Let's begin with a phenylalanine. It sits in the loop at the very start of our target, an ACT domain-containing protein from Virgisporangium aliadipatigenens, and it is the one aromatic residue in a site made largely of leucines and valines, with a few charges among them.

Here is the target: MFGMLLQRVLLRLPDRPGSLGRVTMLMGRLGVDIHQVRVLARDGAHATDEFVVAVPGPVVGGCLVELLEEVEDVRVLGTWPVEESDDEWWPTPEKKAAPA

And here is our starting minibinder, 93 residues long: NLLREVKDDNAGVFHFALDKVAEEDPSVQAKADELKRQFDAVDKSLEELAGVFQSLQTFRDEYRKNNPGASRSTKILLNATKLSKAEIEALIQ

In silico complex, binder last:
Amino acid sequence: MFGMLLQRVLLRLPDRPGSLGRVTMLMGRLGVDIHQVRVLARDGAHATDEFVVAVPGPVVGGCLVELLEEVEDVRVLGTWPVEESDDEWWPTPEKKAAPA
Amino acid sequence: NLLREVKDDNAGVFHFALDKVAEEDPSVQAKADELKRQFDAVDKSLEELAGVFQSLQTFRDEYRKNNPGASRSTKILLNATKLSKAEIEALIQ
């Protein structure tokens, strides 16, 4: 039962041409399927982008963060699983709204 | 089936790791290509796949000895290929 695993990945990357392309090329080489990309914030030098991705399984899931951080000036701010198996697959907002 | 799922989970890392090592040390190109062919040819069982990973383990041990200055991304990729026969058995359970 190793279907694609949905993950939410929050990245900080340089806000310049090519930065997103390097990240998405790495993901493609690993077999990660990108479902969604959102730019959440910019601070003049860096952008904070949210990815919703499907990873092929725990092997890629176990090395993705380390490999992303090898991309020039890219930092992983966090990863979270996304449940997509039934009609109640999204968590309720109370947990997401809680401070870290 | 389970073999296809495990093989798919490993395919990107397996190929990417071997591409990186051959790029950084061209003398191992033939061995890297052979291991990729062996991986791609697995179609019968997880035990067959475990055999390919055992061959990769021997290759990794030799590569590490000969290439202590390998790039960090190559080291990460090679470490991700440490799926052992015992680990494959655990995944079957």
């Amino acid at each position: 039962m190793f279907g694609m695993l949905l993950q939410r990945v929050l990245l900080r990357l340089p806000d310049r041409p090519g930065s997103l392309g390097r990240v998405t090329m790495l993901m493609g080489r690993l077999g990660v399927d990108i479902h969604q990309v959102r730019v959440l914030a910019r601070d003049g030098a860096h952008a904070t982008d949210e990815f919703v991705v499907a990873v092929p399984g725990p092997v890629v899931g176990g090395c993705l963060v380390e490999l992303l951080e090898e991309v020039e000036d890219v930092r992983v701010l966090g990863t979270w699983p996304v449940e997509e198996s039934d009609d109640e697959w999204w968590p309720t907002p109370e947990k997401k709204a809680a401070p870290a | 089936n389970l073999l296809r799922e495990v093989k798919d989970d490993n395919a990107g890392v397996f190929h990417f790791a071997l591409d990186k090592v051959a790029e950084e040390d061209p003398s191992v190109q033939a061995k890297a290509d052979e291991l990729k062919r062996q991986f791609d040819a697995v179609d019968k069982s997880l035990e067959e796949l475990a055999g390919v990973f055992q061959s990769l383990q021997t290759f990794r041990d030799e590569y590490r000895k000969n290439n202590p200055g390998a790039s960090r991304s190559t080291k990460i990729l090679l470490n991700a290929t440490k799926l052992s026969k015992a680990e494959i058995e655990a995944l079957i359970q």

Every structure and outcome you'll meet is predicted by computer, and none is measured.

The binder touches the target with two helices. On helix 1, E5 and V6 lie against our phenylalanine, target F2, while F16 meets target L26, R29 and L30. On helix 4, R72 forms a salt bridge with target E70, and I76, L77 and A80 together cover target C63, E66, L67 and E70. Each mutation is made in the binder, on the best design so far.

## Trial 1: D9L

D9L, in helix 1: probably a large impairment to binding. The aspartate lies against target P56, G57 and V59, and hydrogen-bonds to the backbone of the latter two. A leucine side chain cannot make those bonds, which may be why this version of the binder can't be placed reliably. We stay with the starting design.

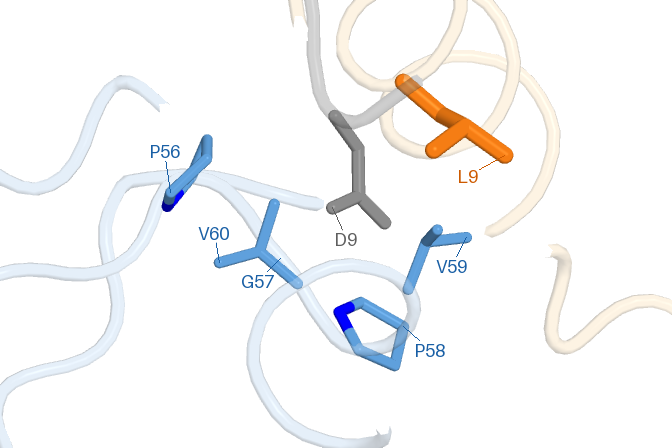
D9L laid onto the earlier pose, with the old side chain gray, the new one orange, and target P56, G57, P58, V59 and V60 blue. Each close-up shows one of several predicted models, with close polar atoms joined by dashes; only those that persist from model to model count as bonds in the text.

## Trial 2: D19N

The likely effect of D19N, further along helix 1, is that binding gets much weaker. The aspartate forms a salt bridge with target R29. Asparagine is nearly the same shape but neutral, and with it no convincing complex emerges, so the charge seems to be what matters. We keep D19.

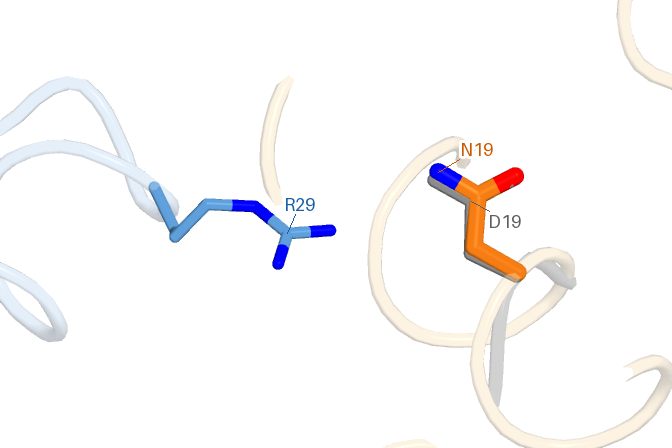
D19N superimposed on the earlier pose, beside target R29.

## Trial 3: L83Q

In terms of binding, L83Q in helix 4 is predicted to make the binder superior to the best design so far. The leucine has no consistent partner, whereas the glutamine rests against target V59. Perhaps its longer reach lets it touch the valine while its amide stays in water. Meanwhile binder D9 loses both backbone hydrogen bonds and its contact with target G57, so this design evidently manages without them. We carry L83Q forward.

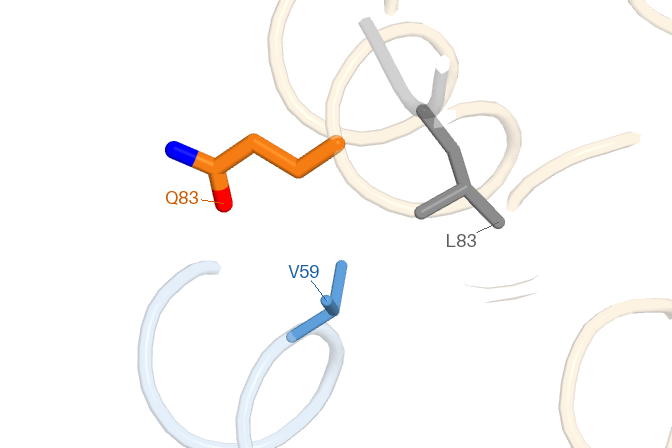
L83Q with target V59.

## Trial 4: S73A

With S73A, also in helix 4, the modelled interaction is undermined. Serine only grazes target L67 and E70, and alanine does the same. We have removed a hydroxyl, but the contacts don't tell us why that hurts. The serine stays.

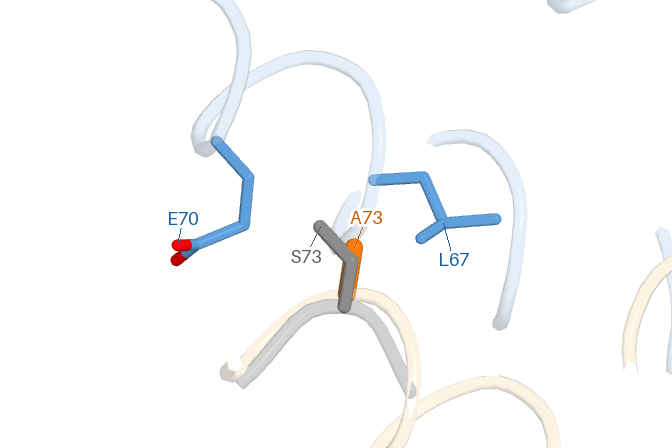
S73A near target L67 and E70.

## Trial 5: E23Q

So, the E23Q variant versus the best design so far: the variant is expected to bind far more weakly. This helix 1 glutamate has no lasting contact with the target, yet neutralizing it leaves the binder's placement uncertain. A longer-range attraction to target R29 is possible, though that is a guess. We keep the glutamate.

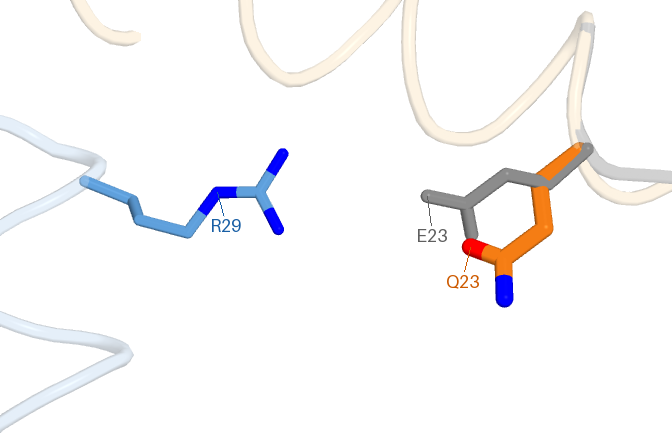
E23Q with target R29.

## Trial 6: D9L

D9L again, now on the design carrying L83Q: a probable improvement in predicted binding. Here the aspartate touches only target P56. Leucine keeps that contact and adds target F2, G3 and M4, giving this largely nonpolar loop a nonpolar partner. One turn along, binder V13 gains target L30 and V60.

Notice that only L83Q separates this from the first trial. With the aspartate's hydrogen bonds already gone, there is presumably little left to lose by replacing it. We carry D9L forward.

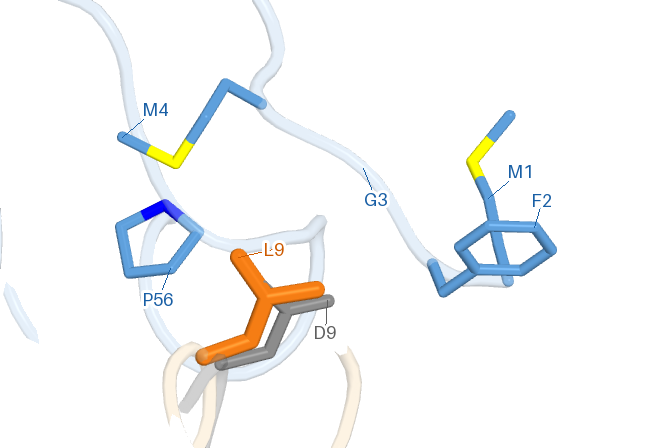
D9L among target M1, F2, G3, M4 and P56.

## Trial 7: S84L

The likely effect of S84L, in helix 4, is much weaker binding. The small serine just brushes target V59, and with leucine the prediction finds no dependable arrangement for the pair. There may be too little room for the larger side chain. We set it aside.

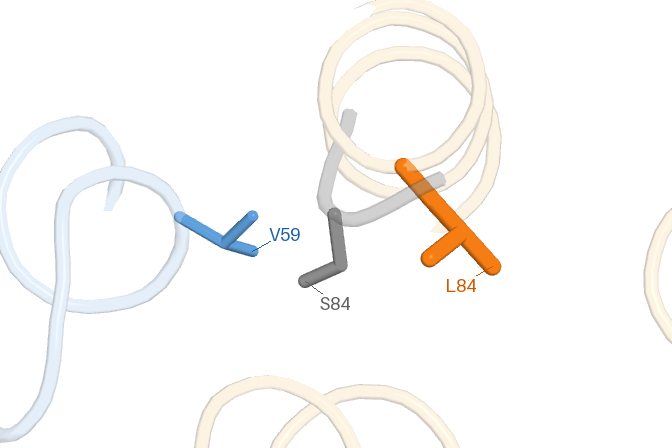
S84L beside target V59.

## Trial 8: G12P

G12P, within helix 1, is expected to leave the binder far inferior to the best design so far. Glycine skims target R29, L30 and G31. Proline sits more firmly against L30 and G31, but its binder neighbour V13 loses target L30 and V60. Proline lacks the backbone hydrogen that a helix relies on, so it may distort this stretch. The glycine remains.

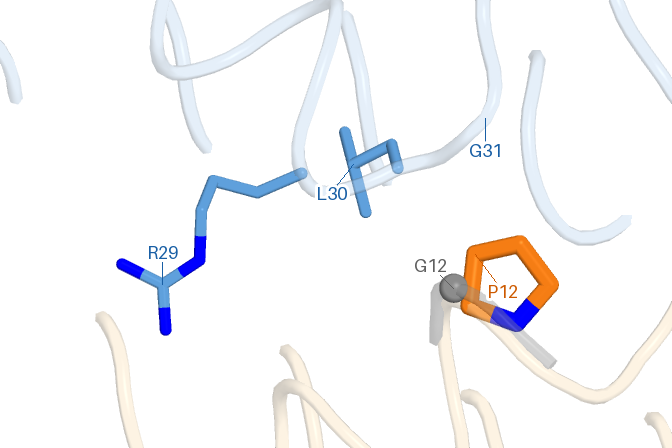
G12P facing target R29, L30 and G31.

## Trial 9: E87W

Due to E87W, in helix 4, the predicted interaction is badly undermined. The glutamate lies against target V59, while the tryptophan variant has no trustworthy docked position. Its big, rigid ring may not fit, or the lost charge may matter. We keep E87.

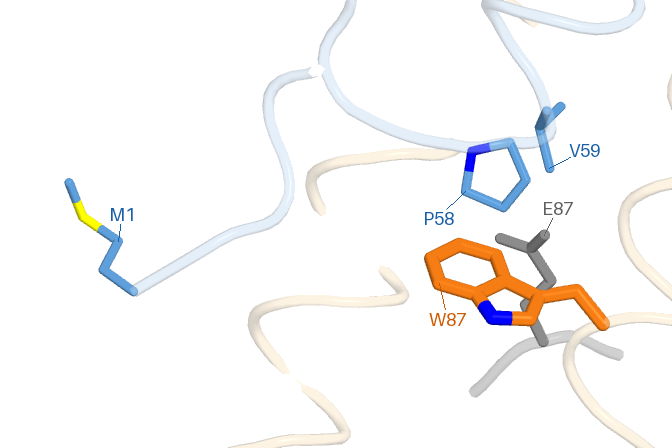
E87W with target M1, P58 and V59.

## Trial 10: E87D

Now E87D versus the best design so far: the variant is computed to bind far more weakly. Aspartate touches target M1 in place of V59. Binder L2 also loses target F2, and binder V13 loses target L30 and V60. The charge is unchanged and the chain is one carbon shorter, so, taken with the tryptophan, this suggests that glutamate's length and shape matter. Again E87 stays.

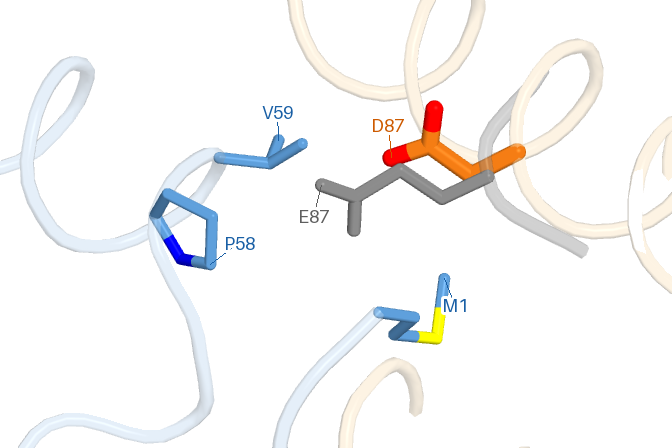
E87D with target M1, P58 and V59.

## Trial 11: S84D

S84D, in helix 4: probably a severe impairment. The serine's light touch on target V59 gives way to a complex that can't be modelled with confidence. Aspartate, like leucine, is bigger than serine, and it also brings a charge next to a valine, so both size and chemistry could be at fault. We leave it behind.

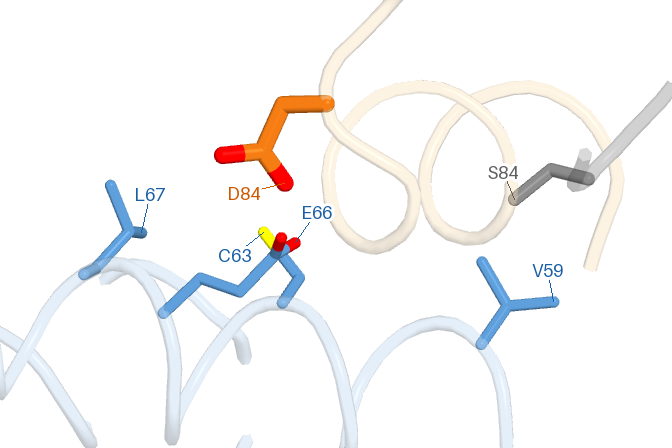
S84D laid onto the earlier pose, with target V59, C63, E66 and L67.

## Trial 12: N10L

The expected effect of N10L, in helix 1, is that binding gets stronger. Asparagine makes no regular contact, but leucine reaches target F2, and a hydrocarbon side chain is a natural match for that ring. Binder E87 picks up F2 as well, while binder L2 lets it go. We carry N10L forward, along with L83Q and D9L.

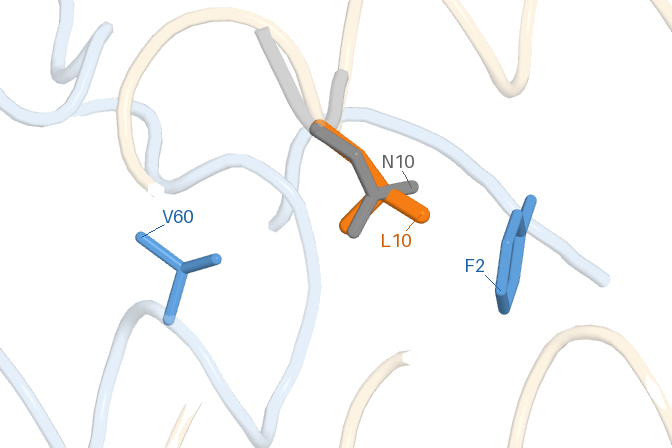
N10L with target F2 and V60.

## Trial 13: Q57E

In terms of predicted binding, Q57E makes the binder far inferior to the best design so far. This glutamine is in helix 3, with no stable contact to the target, yet giving it a negative charge leaves the complex unresolved. The contacts offer no explanation. We keep Q57.

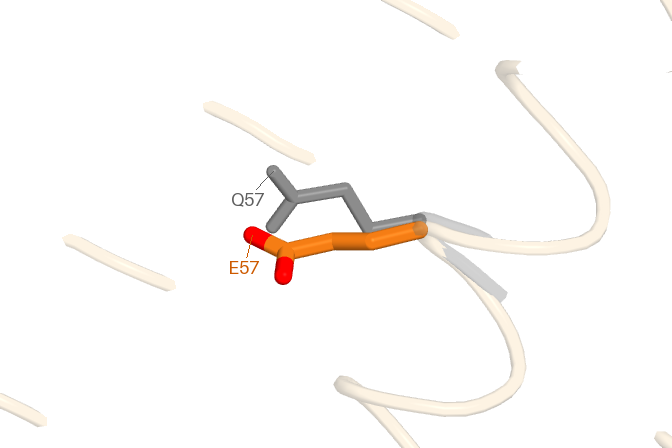
Q57E laid onto the earlier pose, with no target residue close enough to draw.

## Trial 14: S84L

With S84L, this time on the design carrying N10L, the modelled interaction is greatly undermined. Here we can see the leucine settle against target V59, which serine only brushes, but binder I76 loses its packing against target E70. The extra bulk may nudge helix 4 out of position, which would fit all the replacements at this spot. The serine stays.

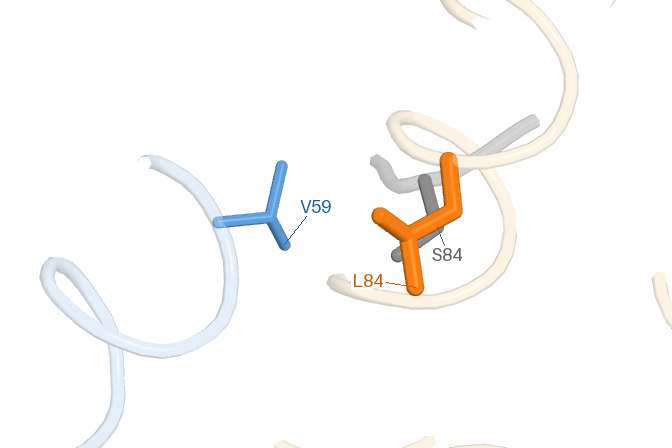
S84L next to target V59.

## Trial 15: V13F

So, V13F in helix 1 versus the best design so far: the variant is predicted to bind much more weakly. Valine touches both target L30 and V60. Phenylalanine keeps only V60, and on helix 4, binder A80 loses target C63. Both side chains are hydrophobic, so size is the likely trouble, with the ring perhaps propping the surfaces apart. We keep the valine.

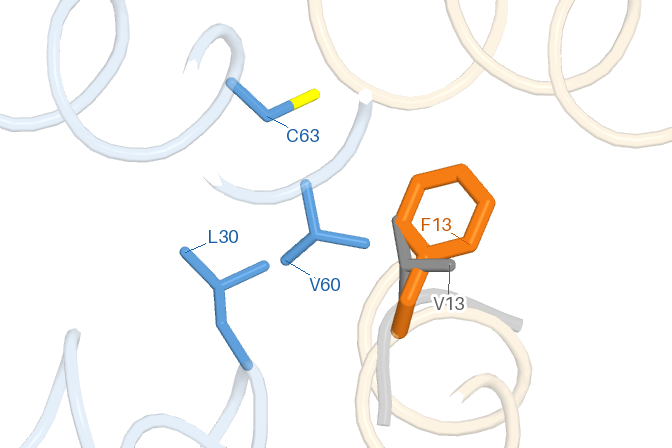
V13F among target L30, V60 and C63.

## Trial 16: N1S

N1S, in the loop at the binder's tip: probably a large impairment. The asparagine has no persistent contact with the target, yet the serine variant can't be docked with any certainty. Nothing in the contacts accounts for that, and N1 remains.

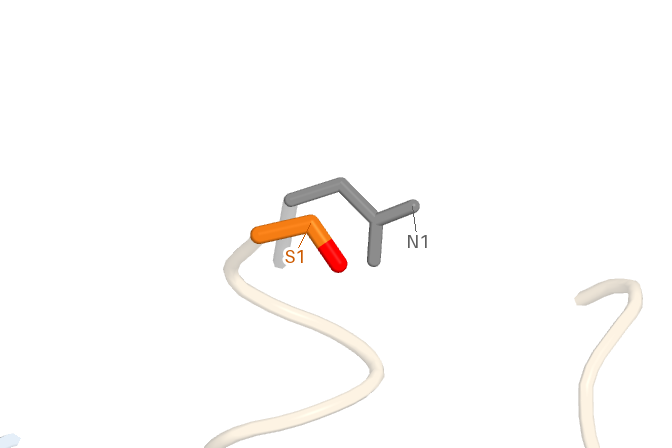
N1S superimposed on the earlier pose, with no target residue near enough to show.

## What the predictions favor

The best design overall carries L83Q, D9L and N10L. Its modelled interface is confident, and it is predicted to bind far better than the starting design.

Here is its sequence: NLLREVKDLLAGVFHFALDKVAEEDPSVQAKADELKRQFDAVDKSLEELAGVFQSLQTFRDEYRKNNPGASRSTKILLNATKQSKAEIEALIQ

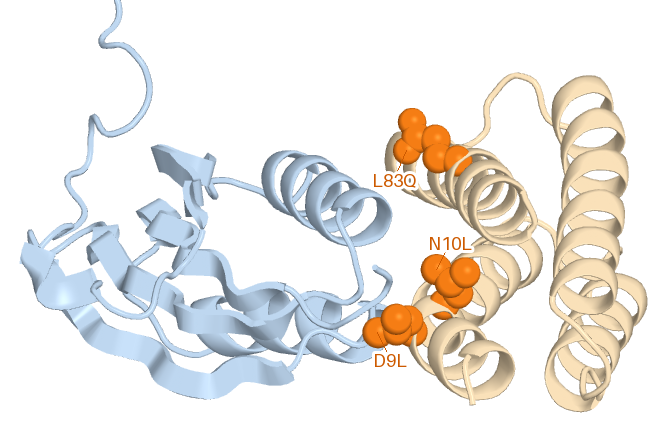
The whole final complex, with the target pale blue, the binder pale orange, and the side chains changed from the start as orange spheres.

So what does this target want? The predictions favor nonpolar company for its F2 loop, supplied by binder V6, L9, L10 and L91, although leucine at 9 helps only once Q83 is present. They favor a compact valine at binder position 13 against target L30 and V60. The models also retain binder F16 on target L26, R29 and L30, and binder I76, L77 and A80 around target C63 and L67, though no trial tests those.

At target V59, they favor the long, flexible polar side chains of binder Q83 and E87. They also pair opposite charges: binder D19 with target R29, where a neutral amide fares much worse, and the untested binder R72 with target E70.

As for what to avoid in the binder, the predictions go against proline at 12, a large ring at 13 or 87, a shorter acid at 87, and enlarging the serine at 84. They also favor leaving N1, E23, Q57 and S73 alone, so don't assume that a residue with little or no contact is free to change.